The target was a DUF6088 family protein from Desulfovibrio, or possibly one domain of it. Its binding site combined helices, strands and loops, with exposed hydrophobic side chains among charged ones.

Target sequence: MKLIFRIRRSIARRKGSVVLTRDFSGFGSKAAVAKALRELVGSNVLCRLGYGVYGKLRFVGHLGRYALQRPFEGMAEEALRRLGVSCGPGRAQRAYLEGKTNQVPMTVAFEVGTRIRRKLGLGELKVSYERNRSHGTRHDRGLQP

Starting 74-residue minibinder: SILTDFQKRLLRNAKERFRSFKEQGPLDLTQIAIVINMLYVAVKNGVTKEQIKEAFSDVFDSEEEARFYLDALD

Modelled complex:
Amino acid sequence: MKLIFRIRRSIARRKGSVVLTRDFSGFGSKAAVAKALRELVGSNVLCRLGYGVYGKLRFVGHLGRYALQRPFEGMAEEALRRLGVSCGPGRAQRAYLEGKTNQVPMTVAFEVGTRIRRKLGLGELKVSYERNRSHGTRHDRGLQP
Amino acid sequence: SILTDFQKRLLRNAKERFRSFKEQGPLDLTQIAIVINMLYVAVKNGVTKEQIKEAFSDVFDSEEEARFYLDALD
């Protein structure tokens, strides 16, 4: 069975809405797996959320459209957990939820316990990371939330 | 039950964004993801699918469209 068909079958059988390139390390070389995953993005089985991070799509037959399998925030949280990052809602998201602003954030913000530099997003929809207040900076005494 | 002022704000913001996207043409994958994510935030804050359907009744073009967005919140 061709590598891409084995990977596609594995994706369909997996729980969760996010897969990583490393999830298929036993299927073939990293380059071959990455190529197969790029082809699955091209065929709308997956969307790319970031380097080595992919979201599953579902086809909605009566509308002829593809959509994420879960809300983006839920998939981004799943991706962070799969990458070993504990997270909660960020300050920007909390301000919106607490009614301190009516501005809807185009960025889904997570408060994270560790430094993370991964770029996650879908088009203009982006993930941003907020460290615990003052956790990683010694110069920001006047900028605390 | 009755929506709080905060819950009404969440729905109003989502509806305004949805309407704005529809004015630009058929929604793409990212625009759909944005609207669904805003509705998901409303659900996490106690808004029911029935309340969403009622609030969006003037912007959903069909029952099929309404079902699509509401089913995405499971």

All structures were computed, and effects on binding were inferred from those models rather than measured. Mutated residues below belong to the binder, and their contact partners to the target.

The first variant placed tryptophan at Phe6, which lay against target Leu97, and tyrosine at both Arg9, hydrogen-bonded to Asn102, and Arg17, which grazed Val104 and Met106. It was predicted to bind about as well as the working design and was not retained. Trp6 moved to target Gln103 and Val104, perhaps compensating for the tyrosines, which made no steady contact.

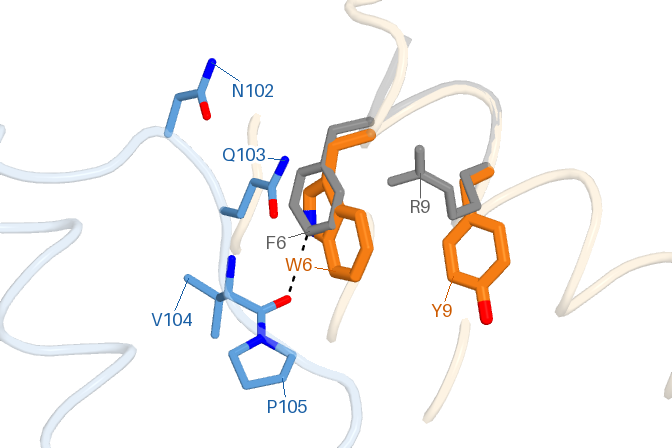
Tryptophan at 6 and tyrosine at 9 near target Asn102 to Pro105, with the old binder overlaid on the new pose (old side chains gray, new orange, target blue). Dashes in these pictures mark polar contacts in a single prediction; a bond that most other predictions lack is treated as absent in the text.

The next variant had arginine in place of Ala33 (against target Leu68), phenylalanine in place of Tyr40 (against Pro71) and methionine in place of Ala72 (grazing Arg58 and Pro71). The computed consequence was a loss in binding. Arg33 reached target Leu125, the pose shifted, and binder Leu29 left Leu57, Ala67 and Leu122, suggesting that arginine was too large here.

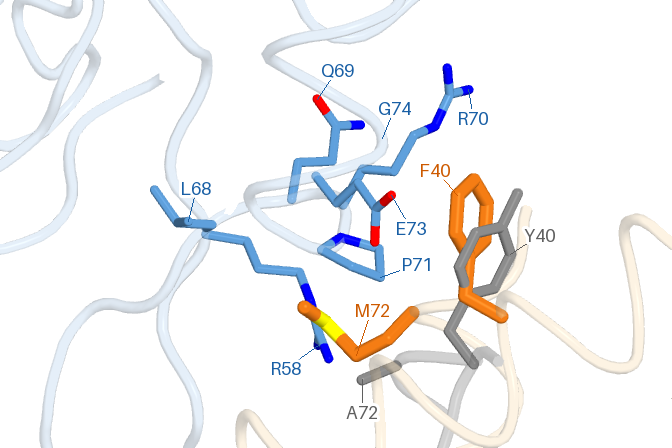
Phenylalanine at 40 and methionine at 72, with target Arg58, Pro71 and Gly74.

Phenylalanine at 40 was then combined with lysine in place of Arg9 (bonded to target Asn102) and alanine in place of Pro26 (brushing Arg65). Computationally, this variant bound comparably to the working design, which was kept. Phe40 still covered target Pro71 and Lys9 had no steady partner, so neither the hydroxyl nor the arginine appeared essential.

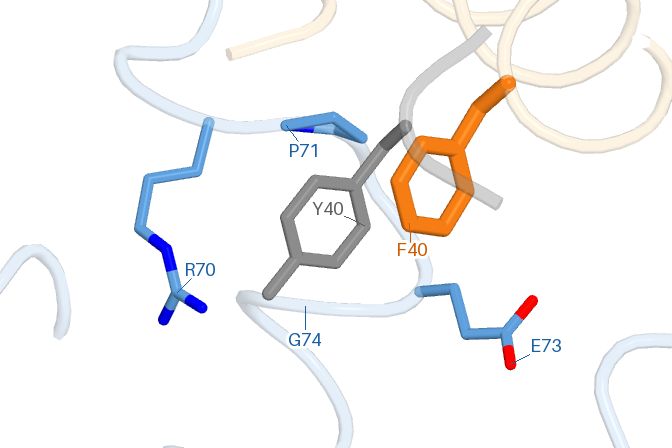
Phenylalanine at 40, with target Pro71 and Glu73.

Another variant joined Phe40 with histidine in place of Arg9 and aspartate in place of Asn37, which hydrogen-bonded to the backbone of target Glu73. Following these mutations, the modelled complex showed impaired binding. His9 still reached target Asn102 and Asp37 kept the backbone bond, but its negative charge probably repelled the Glu73 side chain.

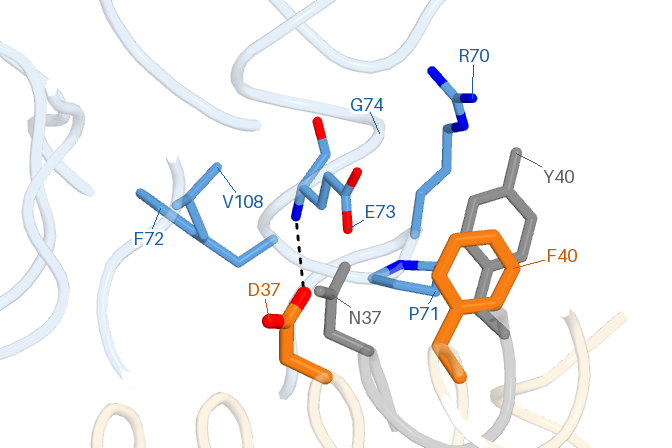
Aspartate at 37 and phenylalanine at 40, with target Pro71 and Glu73.

Arginine in place of Ala33, beside target Leu68, was next paired with glutamine in place of Glu64, which rested on His62. The pair was expected to weaken binding greatly. Gln64 kept its contact and Arg33 formed a salt bridge with target Glu73, but the pose again shifted and displaced binder Leu29. The new charge pair apparently could not repay the lost hydrophobic packing.

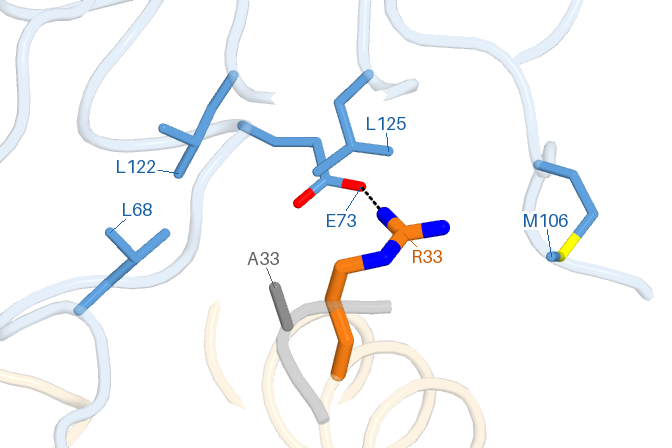
Arginine at 33, with target Leu68, Glu73 and Leu125.

Tyrosine in place of Ala33 was tried with phenylalanine in place of Met38, which touched target Val104. This variant was predicted to be a far worse binder. No reliable complex emerged; crowding by either ring was plausible but could not be confirmed.

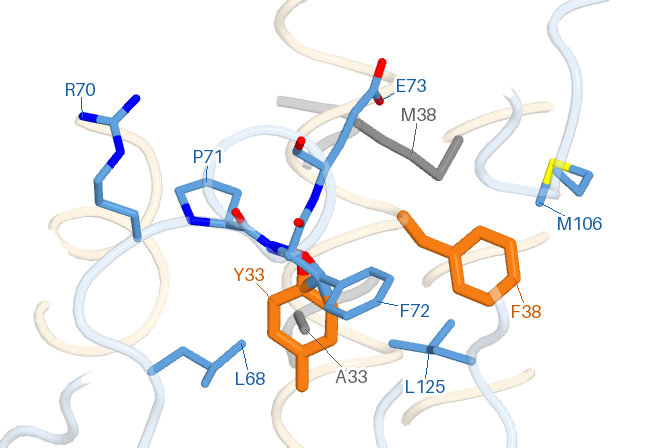
Tyrosine at 33 and phenylalanine at 38, with target Leu68, Glu73 and Met106.

The following variant carried leucine in place of Phe6, glutamate in place of Leu10 and asparagine in place of Ala33, residues that had met target Leu97, Tyr96 and Leu68, respectively. The modelled result was a large loss in binding. The pose was uncertain, possibly because polar groups now faced hydrophobic surfaces.

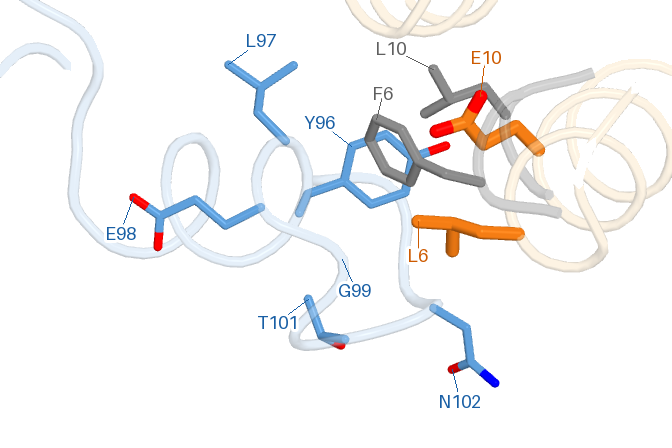
Leucine at 6 and glutamate at 10, with target Tyr96 and Leu97.

Aspartate then replaced Leu29, nestled among target Leu57, Ala67 and Leu122, and histidine replaced Lys44, the salt-bridge partner of Glu73. Computationally, the variant bound far less favorably than the working design. No dependable pose was found, although burying a carboxylate and removing a salt bridge could each be costly.

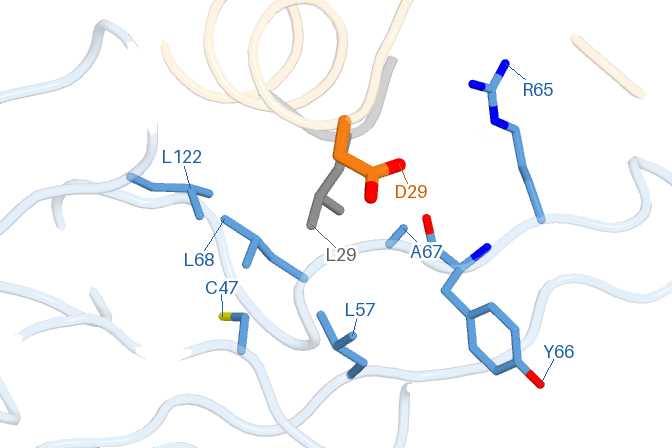
Aspartate at 29, with target Leu57, Ala67 and Leu122.

Methionine in place of Leu29, in that same patch, was combined with glutamate in place of Thr30, which hydrogen-bonded to the backbone of target Leu122. Predicted binding was essentially unchanged, and neither mutation was kept. Met29 touched target Leu57 and Tyr66, while Glu30 bonded to the Glu124 backbone close to that residue's like charge, so gains and losses may have cancelled.

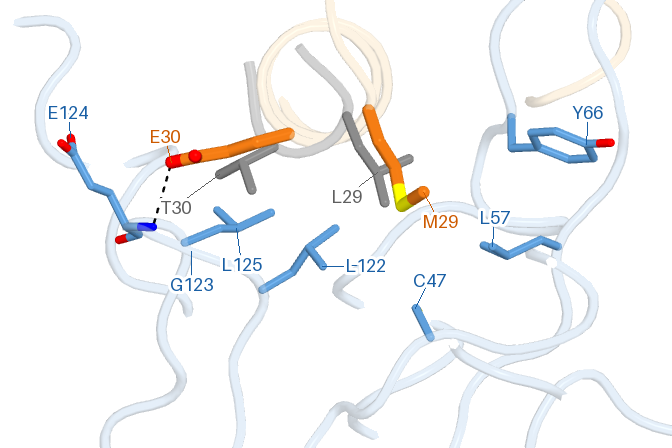
Methionine at 29 and glutamate at 30, with target Leu57, Tyr66 and Glu124.

The next variant had leucine in place of Phe6 (on target Leu97), glutamine in place of Asn37 (bonded to the Glu73 backbone) and leucine in place of Ala72 (grazing Arg58 and Pro71). These mutations were expected to improve binding, and the variant became the working design. Gln37 bonded to both backbone and side chain of target Glu73 and reached Val108, while Leu6 stayed on Leu97 and Leu72 remained peripheral. The longer neutral amide was the likeliest contributor, though it was not tested alone.

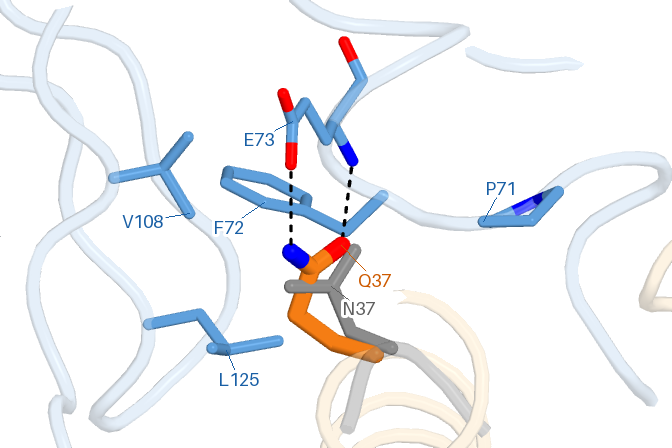
Glutamine at 37, with target Glu73 and Val108.

On this background, isoleucine replaced Arg9 (now bonded to the backbone of target Tyr96 and Leu97), leucine replaced Ile34 (on Met106 and Leu125) and glutamine replaced Glu64 (on His62). The variant was predicted to be about as good a binder and was set aside. Ile9 disengaged, but Leu34 and Gln64 preserved their predecessors' contacts, consistent with conservative substitutions.

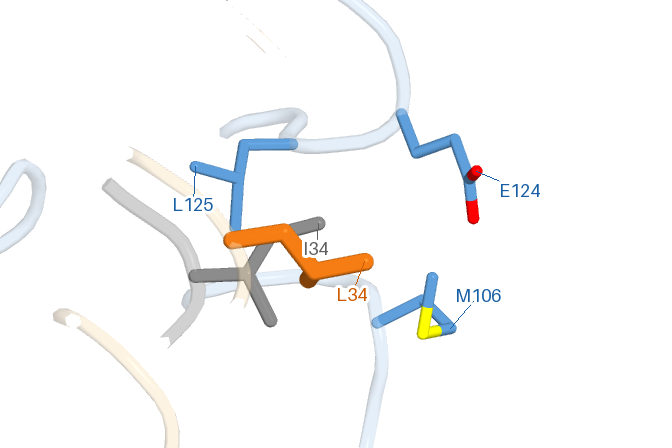
Leucine at 34, with target Met106, Glu124 and Leu125.

Phenylalanine in place of Ile32, which lay along target Arg65, was paired with tyrosine in place of Glu65, which touched Leu63. The computed effect was a loss in binding. Both rings met target Leu63 and position 32 gave up Arg65, suggesting that this edge accommodated the added bulk poorly.

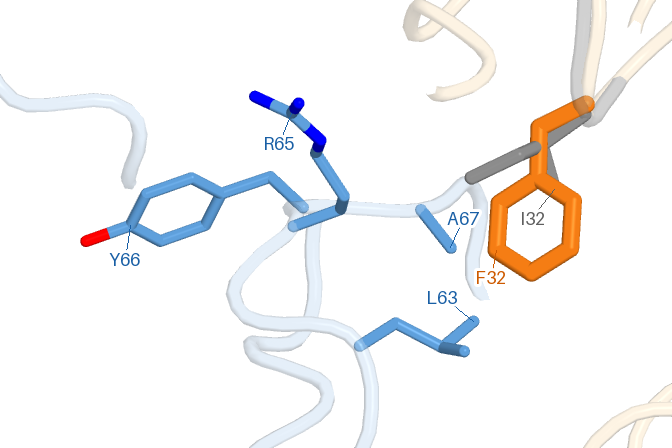
Phenylalanine at 32, with target Leu63 and Arg65.

Methionine then replaced Gln37 and aspartate replaced Lys44, both partners of target Glu73, while tyrosine replaced Phe68, which covered Val60, Leu63 and Ala67. In the models, this variant bound much less favorably. Met37 turned to target Leu125, Asp44 had no steady partner, and Tyr68 exchanged Ala67 for Arg65. Losing the polar grip on Glu73 probably mattered.

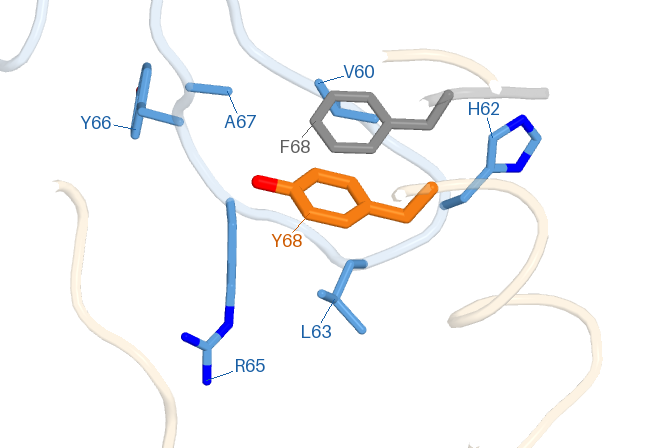
Tyrosine at 68, with target Val60, Leu63, Arg65 and Ala67.

A further variant placed tyrosine at Arg9 (bonded to target Tyr96 and Leu97), glutamate at Asp28 (without a steady partner) and tyrosine at Gln37 (bonded to Glu73). Following these mutations, predicted binding was severely impaired. Tyr9 rested on target Tyr96 and Glu28 stayed free, while Tyr37 reached Gln93, Val108 and Leu125 but abandoned Glu73, again the probable cost.

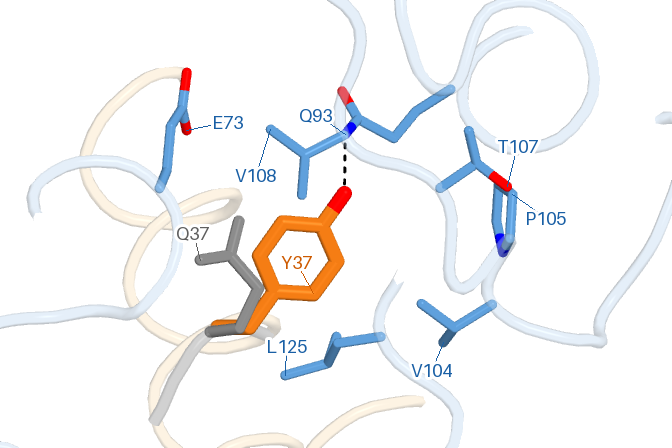
Tyrosine at 37, with target Glu73, Gln93, Val108 and Leu125.

Phenylalanine was restored in place of Leu6, on target Leu97, together with glutamate in place of Thr30, which now only skimmed Leu122 to Glu124. The pair was expected to improve binding and was carried forward. Phe6 settled on target Gln103 and Val104, Glu30 lay against Leu122 and Gly123, and binder Leu29 and Met38 gained Leu68 and Met106, respectively. The added packing may have outweighed the lost bonds of binder Arg9. Glu30 had given no net gain alongside Met29, so its share was unclear.

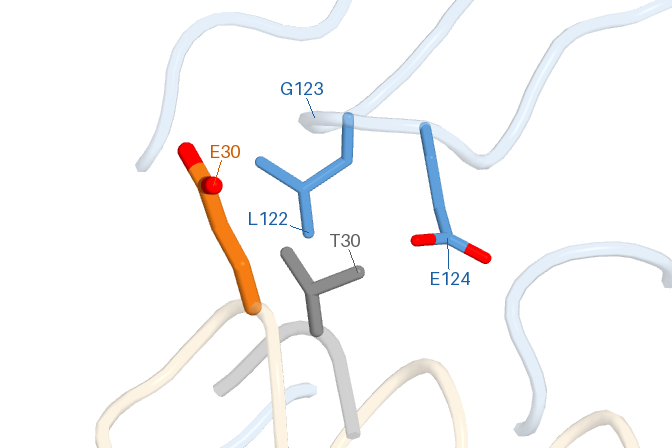
Glutamate at 30, with target Leu122, Gly123 and Glu124.

Tyrosine in place of Ala33 (on target Leu68), phenylalanine in place of Met38 (on Met106) and tyrosine in place of Phe68 (on Val60, Leu63 and Ala67) were then combined. The variant was predicted to be a far worse binder and was discarded. As before with rings at 33 and 38, no trustworthy pose was obtained, leaving the role of Tyr68 unresolved.

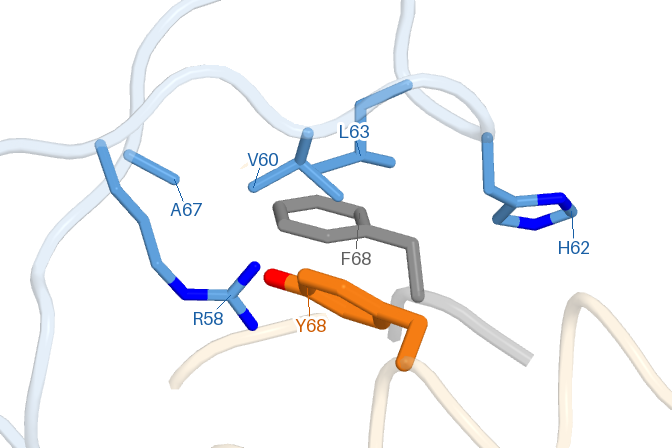
Tyrosine at 68, with target Val60, Leu63 and Ala67.

The best design overall differed from the start by Glu30, Gln37 and Leu72. It had a confidently modelled interface and was predicted to bind far better than the starting design.

Final sequence: SILTDFQKRLLRNAKERFRSFKEQGPLDLEQIAIVIQMLYVAVKNGVTKEQIKEAFSDVFDSEEEARFYLDLLD

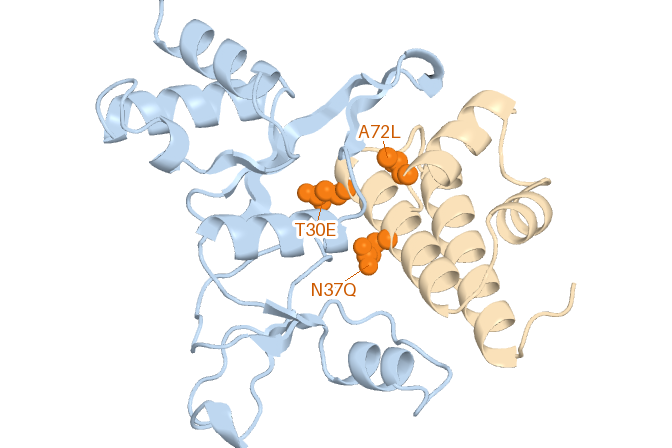
The final complex, with the target pale blue, the binder pale orange and side chains differing from the start as orange spheres.

The predictions favored an interface carried by the binder's second helix: a hydrophobic residue at 29 against target Leu57, Ala67 and Leu68, a small alanine at 33 on Leu68, and aliphatic side chains at 34 and 38 toward Leu125 and Met106. Target Glu73 was best served by neutral glutamine at 37 and positive lysine at 44. Around this core, the models favored phenylalanine at 6 and 68 and an aromatic ring at 40 over target Pro71, accepted glutamate at 30, and tolerated several residues at 9. Although mutations were always tested in combination, the predictions argued against enlarging position 33, placing acids at 29, 37 or 44, adding rings at 32, 38 or binder position 65, and trading the bonds to target Glu73 for hydrophobic contact.